Side-chain swaps in a minibinder against Hymenobacter crusticola reactive intermediate/imine deaminase

Target deaminase sequence: MQVPASTGPYRPVVVAQNLFFFSGQTGQDPQTGRLVTGGVTAETHRILQTLKLRLQANHLTLRDVVNVTIYLTDMTHYVALNEVYRQYFTADFPARTCVAVTALPGQAQVEITLIAARP

Starting minibinder sequence: GLENFSEEEIQKTLEEIVKMGVTLARYVFTAEEIGRLAINDIREELDADEEEAKILYNIVKKMAKKEGLELPDFDEV

Predicted complex (target, then binder):
């Protein structure tokens, strides 16, 4: 499966020492570039599967993630977001921040960024 | 390699992969995409080489079919 290529002035992943900084990811379908339908639940699955692939491309797993930042356009999506999130992060949870923002690119309802550390 | 995992650990991992695939199939994920994601999960979670991944993926395909999810052949993803 292909991960989305960057089309803006940023890289999908930047490495500094043992830390891997992942650019924020929205629920874009990698083949069409359009936001997936199905609301926050579908968007979050798409995001986390894409970030898993980017981690794997760097020989990392979700267990190597140390920090997660979540942006929602509406905090009422928090419960649905968490229901998906706990399917991916099951133990040794990373640090996390979740905040509401006015808008996200492409009318996304959720965006997630990660920091991972190589052991 | 698979030698670092018990049969129980391997089976549990395959069950979780199938469960996620069935979940993703409810949304806009195609069977081809789910198959590719499953193969990647097998490689990364079980440290499987190409031959091991093919064997385990065929098991995942059989398990997924029992749940109503038809996945493509290993060589097609």

All structures, and the direction of every change in binding, were computed and were not checked by experiment.

1. The first candidate combined two binder swaps, M to F at position 20 and F to T at position 29, and its predicted binding was much weaker. In the parent sequence, M20 in helix 1 lay against target Y88, while F29 in the following loop rested on target H45, R46 and Q49. The candidate could not be placed reliably on the target, and the effects of the two swaps could not be separated. Neither was kept.

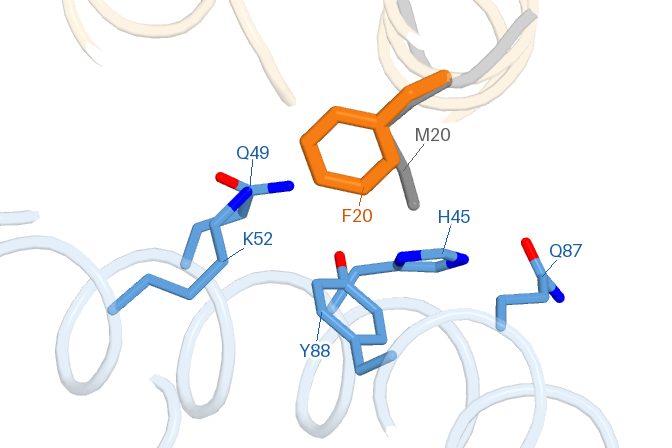
M to F at position 20, overlaid on the parent pose near target H45, Q49 and Y88, with the old side chain gray, the new one orange and target residues blue. Here and below, any dashes link polar atoms that lie close in one sampled model; a bond that most other predictions lack is treated as absent in the text.

2. Swapping Y to W at position 27 was predicted to be strongly deleterious. Binder Y27, in helix 1, had packed against T41, A42 and H45 on a target helix, whereas the tryptophan version had no dependable binding pose. The larger indole may have fitted this patch poorly despite being aromatic, and Y27 was retained.

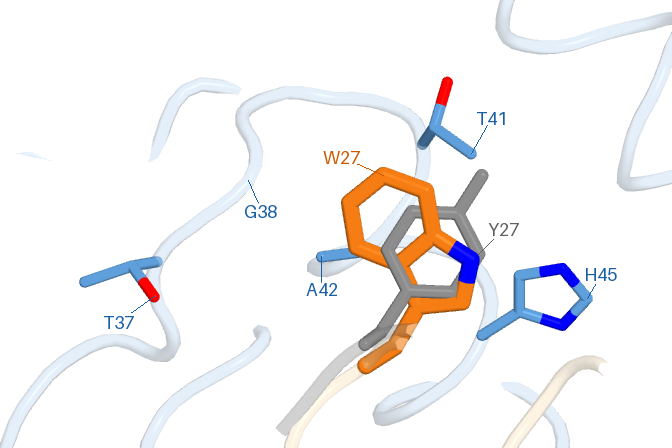
Y to W at position 27, with target T37, G38, T41, A42 and H45.

3. A swap of K to E at position 62 was predicted to be neutral. Neither side chain at this site in binder helix 3 made a persistent contact with the target, which probably explains why even a charge reversal was tolerated. The parent sequence was left unchanged.

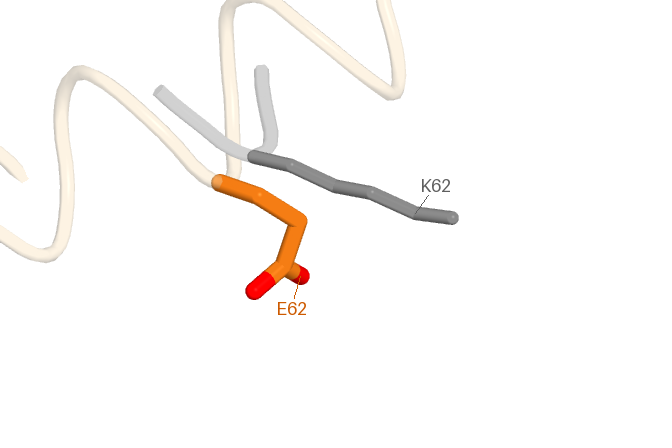
K to E at position 62, with no target residue near enough to be drawn.

4. With V to G at position 28, the modelled interaction became far weaker. The valine, in the binder loop, had leaned on target V36, and no clear docking arrangement emerged with glycine. Glycine removes the side chain and frees the backbone, so it may have loosened the segment holding binder Y27 and F29. The swap was discarded.

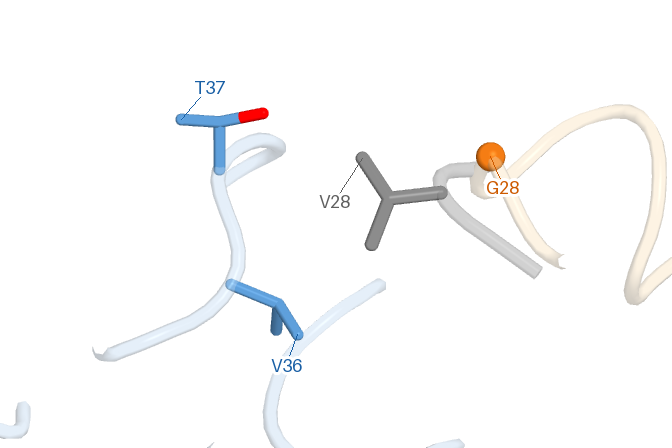
V to G at position 28, superimposed on the parent pose beside target V36 and T37.

5. Predicted binding was much weaker after a swap of F to E at position 29. The binder ring had covered target H45, R46 and Q49. Although glutamate could in principle pair with the arginine, the candidate lacked a well-defined pose, suggesting that a charge was no substitute for aromatic packing. F29 stayed in place.

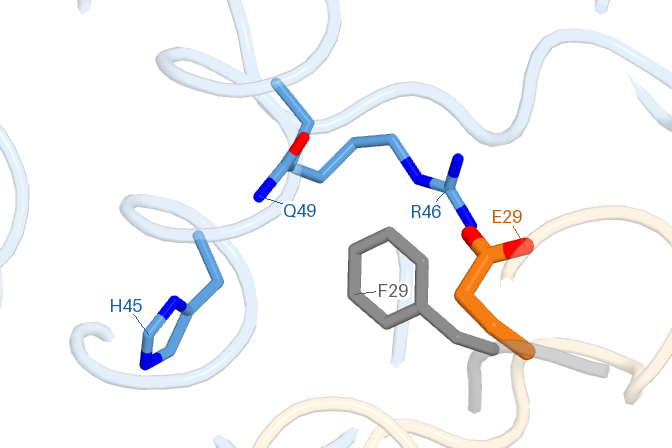
F to E at position 29, overlaid on the parent pose with target H45, R46 and Q49.

6. Together, L to R at position 24 and E to Q at position 44 were predicted to be highly deleterious. Binder L24 in helix 1 had sat against target H45 and Q49, and E44 in helix 2 against target Q56. The new contacts could not be established. A long, charged arginine in place of a packed leucine was a plausible cause, but neither swap was tested alone, and both were dropped.

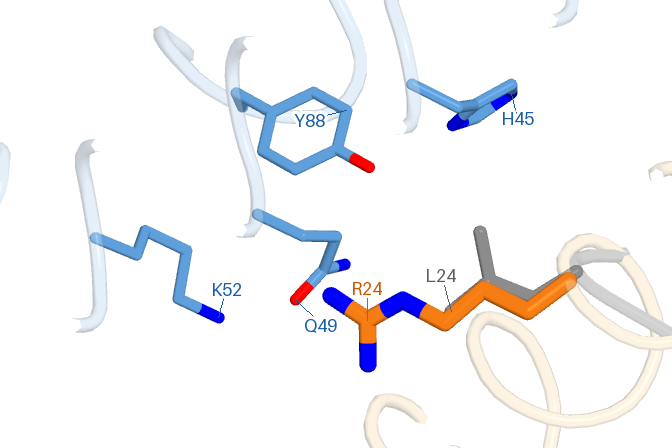
L to R at position 24, placed on the parent pose among target H45, Q49, K52 and Y88.

7. The modelled interaction became stronger with V to K at position 28. The loop gave up its packing on target V36, and the lysine only grazed target T37 and R46, so the contacts did not explain the gain. The result did suggest that the valine contact was dispensable, and that glycine in candidate 4 had suffered for another reason, perhaps flexibility. K28 entered the parent sequence.

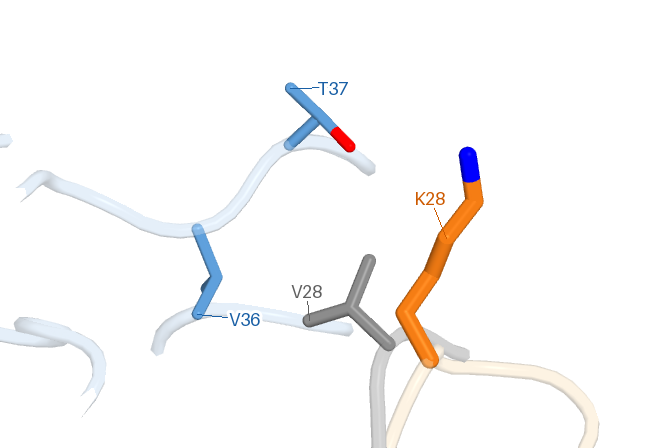
V to K at position 28, beside target V36 and T37.

8. Changing R to L at position 36 left predicted binding about the same. Both side chains at this helix 2 site packed against target M1, which also gained contacts with binder F29, E33 and L37. Chain ends are often mobile, so extra packing there may have been worth little. The parent sequence kept its arginine.

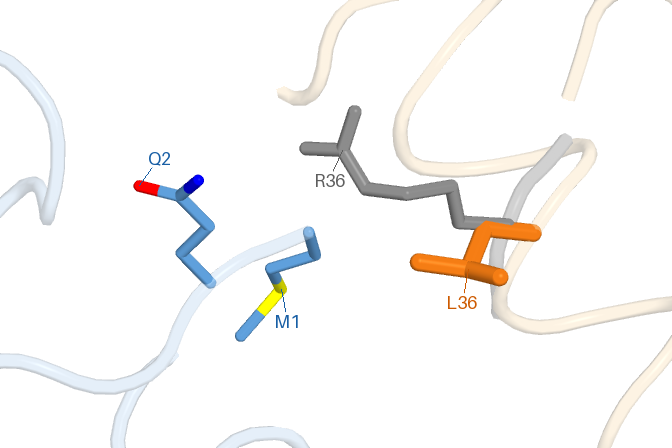
R to L at position 36, with target M1 and Q2.

9. The swap of F to Y at position 29 made the modelled interaction much weaker. It added only a hydroxyl to the ring that lay on target H45, R46 and Q49, yet no trustworthy pose resulted. The site may have lacked either room or a hydrogen-bond partner for that group, consistent with a preference for a snug, nonpolar ring. The candidate was set aside.

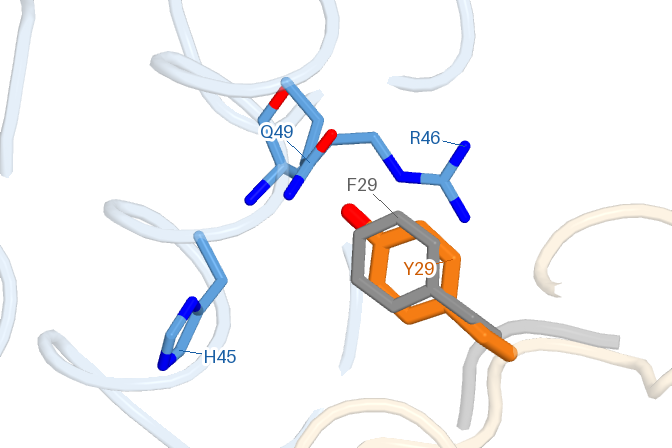
F to Y at position 29, with target H45, R46 and Q49.

10. Swapping L to N at position 37 was predicted to be strongly beneficial. The leucine in binder helix 2 had packed against target Q49 and L53, whereas asparagine formed a hydrogen bond to target K52. Binder N40 also gained packing and a hydrogen bond with target Q56, and binder E33 no longer lay near the like charge of target D29. A small amide may have let the helix settle better against these polar side chains. This candidate became the parent sequence.

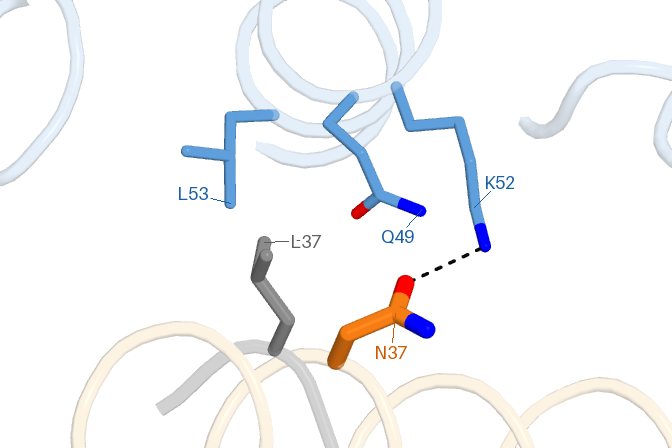
L to N at position 37, with target Q49, K52 and L53.

11. With M to N at position 20, predicted binding was far weaker. Binder M20 had supplied a flexible, nonpolar contact to the ring of target Y88, and the candidate's placement on the target was uncertain. The shorter, polar asparagine probably could not reproduce that packing, and methionine was kept.

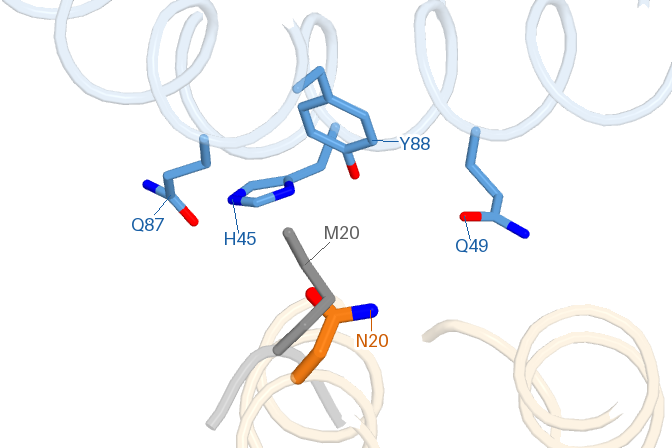
M to N at position 20, with target H45, Q49, Q87 and Y88.

12. The modelled interaction was essentially unchanged by E to N at position 32. The glutamate in binder helix 2 had merely brushed target Q2, and the asparagine had no lasting partner. There was apparently little to lose at this peripheral site, and the swap was not adopted.

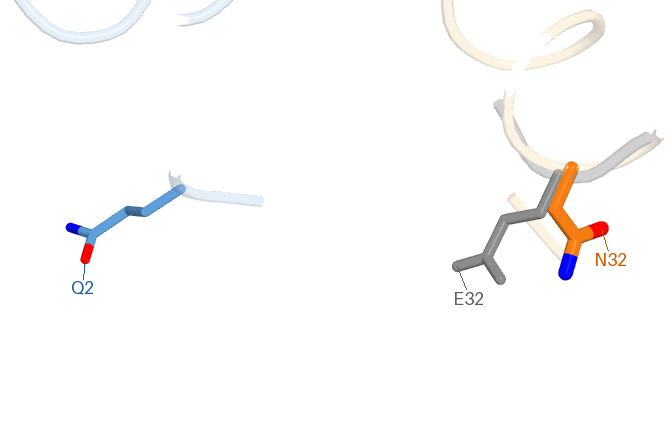
E to N at position 32, near target Q2.

13. A candidate pairing R to L at position 36 with E to S at position 44 was predicted to be beneficial. In binder helix 2, R36 had made only glancing contact with target Q2 and L53, while leucine packed against L53, a good hydrophobic match. At position 44, packing on target T61 dwindled to a light touch. The leucine swap had been neutral in candidate 8, but that parent sequence lacked N37, so the gain could not be assigned to either swap. Both were carried forward.

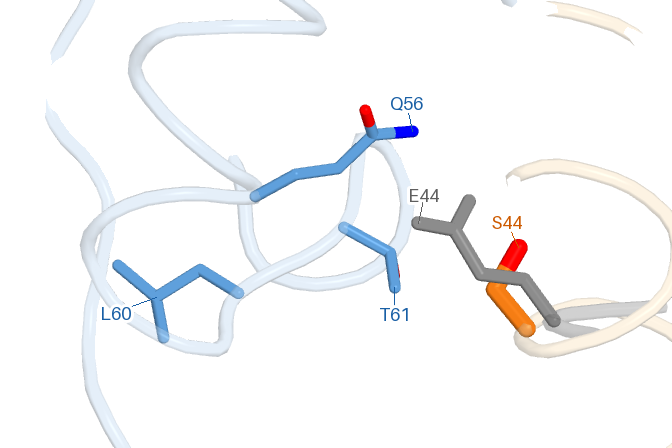
E to S at position 44, with target Q56, L60 and T61.

14. The swap of D to V at position 41 was predicted to be severely deleterious. D41 in binder helix 2 had formed a salt bridge with target K52, which the uncharged valine scarcely reached. Loss of this charge pair was the likely cause, and a new contact between binder M20 and target H45 evidently did not compensate. D41 was retained.

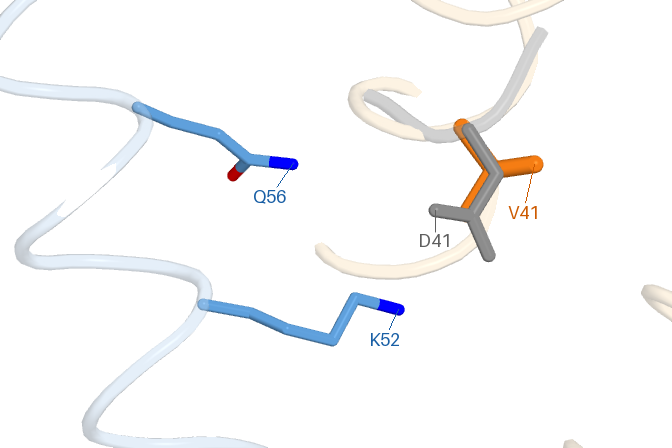
D to V at position 41, with target K52 and Q56.

15. Predicted binding was weaker with S to Y at position 44. Binder S44 had only skimmed target T61, whereas tyrosine packed against both Q56 and T61. The added contact did not account for the loss, although a bulky ring may have been awkward to accommodate beside these polar residues. Serine remained in the parent sequence.

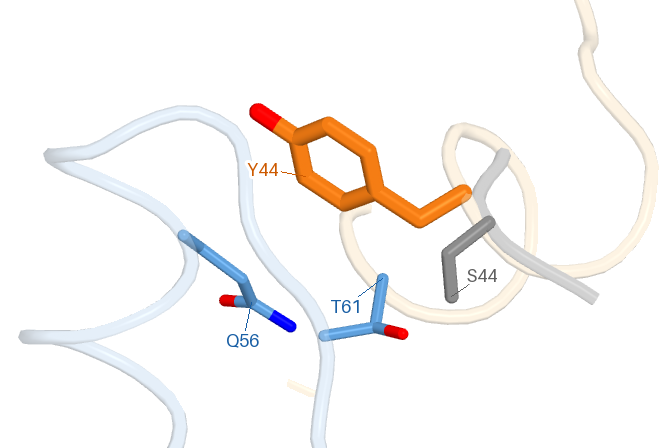
S to Y at position 44, with target Q56 and T61.

16. Combining F to G at position 29 with E to M at position 33 made the modelled interaction far weaker. The binder lost both the ring that lay on target H45, R46 and Q49 and the helix 2 carboxylate that formed a salt bridge with R46. No reliable pose was obtained, and either loss could have been responsible. Neither swap was kept.

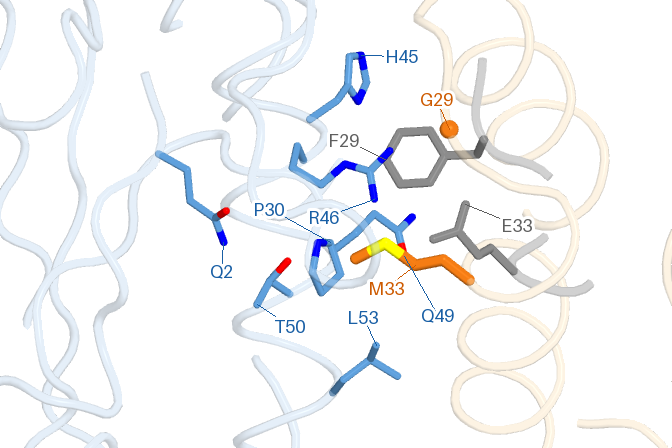
F to G at position 29 and E to M at position 33, with target residues including H45, R46, Q49 and L53.

The best design overall was candidate 13, whose predicted binding was much stronger than that of the starting minibinder and whose interface was modelled with confidence. It carried V to K at position 28, R to L at position 36, L to N at position 37 and E to S at position 44.

Final minibinder sequence: GLENFSEEEIQKTLEEIVKMGVTLARYKFTAEEIGLNAINDIRSELDADEEEAKILYNIVKKMAKKEGLELPDFDEV

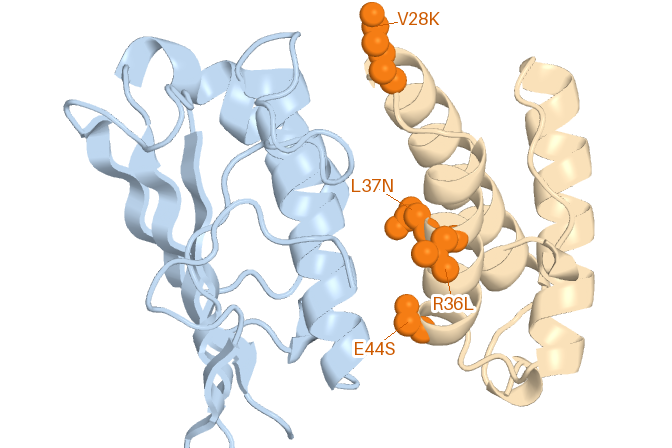
The whole final complex, with the target pale blue, the binder pale orange and side chains that differ from the start as orange spheres.

The predictions favored a binder that met the target's helices with a packing region and an adjoining polar region. The packing came from binder M20 on target Y88, T23 on target H45, L24 on target H45 and Q49, Y27 on target T41, A42 and H45, and F29 on target H45, R46 and Q49. Tyrosine was preferred at binder position 27, phenylalanine at 29 and nonpolar side chains at 20 and probably 24, although the latter was changed only in a double swap.

Along binder helix 2, the predictions favored acidic residues facing the target's basic ones. The clearest case was D41 with target K52, and the final model also paired E33 with target R46 and E45 with target R63. Small amides at binder positions 37 and 40 supplied hydrogen bonds to target K52 and Q56, respectively. Binder L36, on target L53, and the small S44 were favored as a pair, and K28 was favored without a clear structural reason.

The predictions argued against enlarging the binder's rings at 27 or 29, placing asparagine at 20 or glutamate at 29, introducing glycine into the loop, removing the charge at 41, or adding a bulky ring at 44.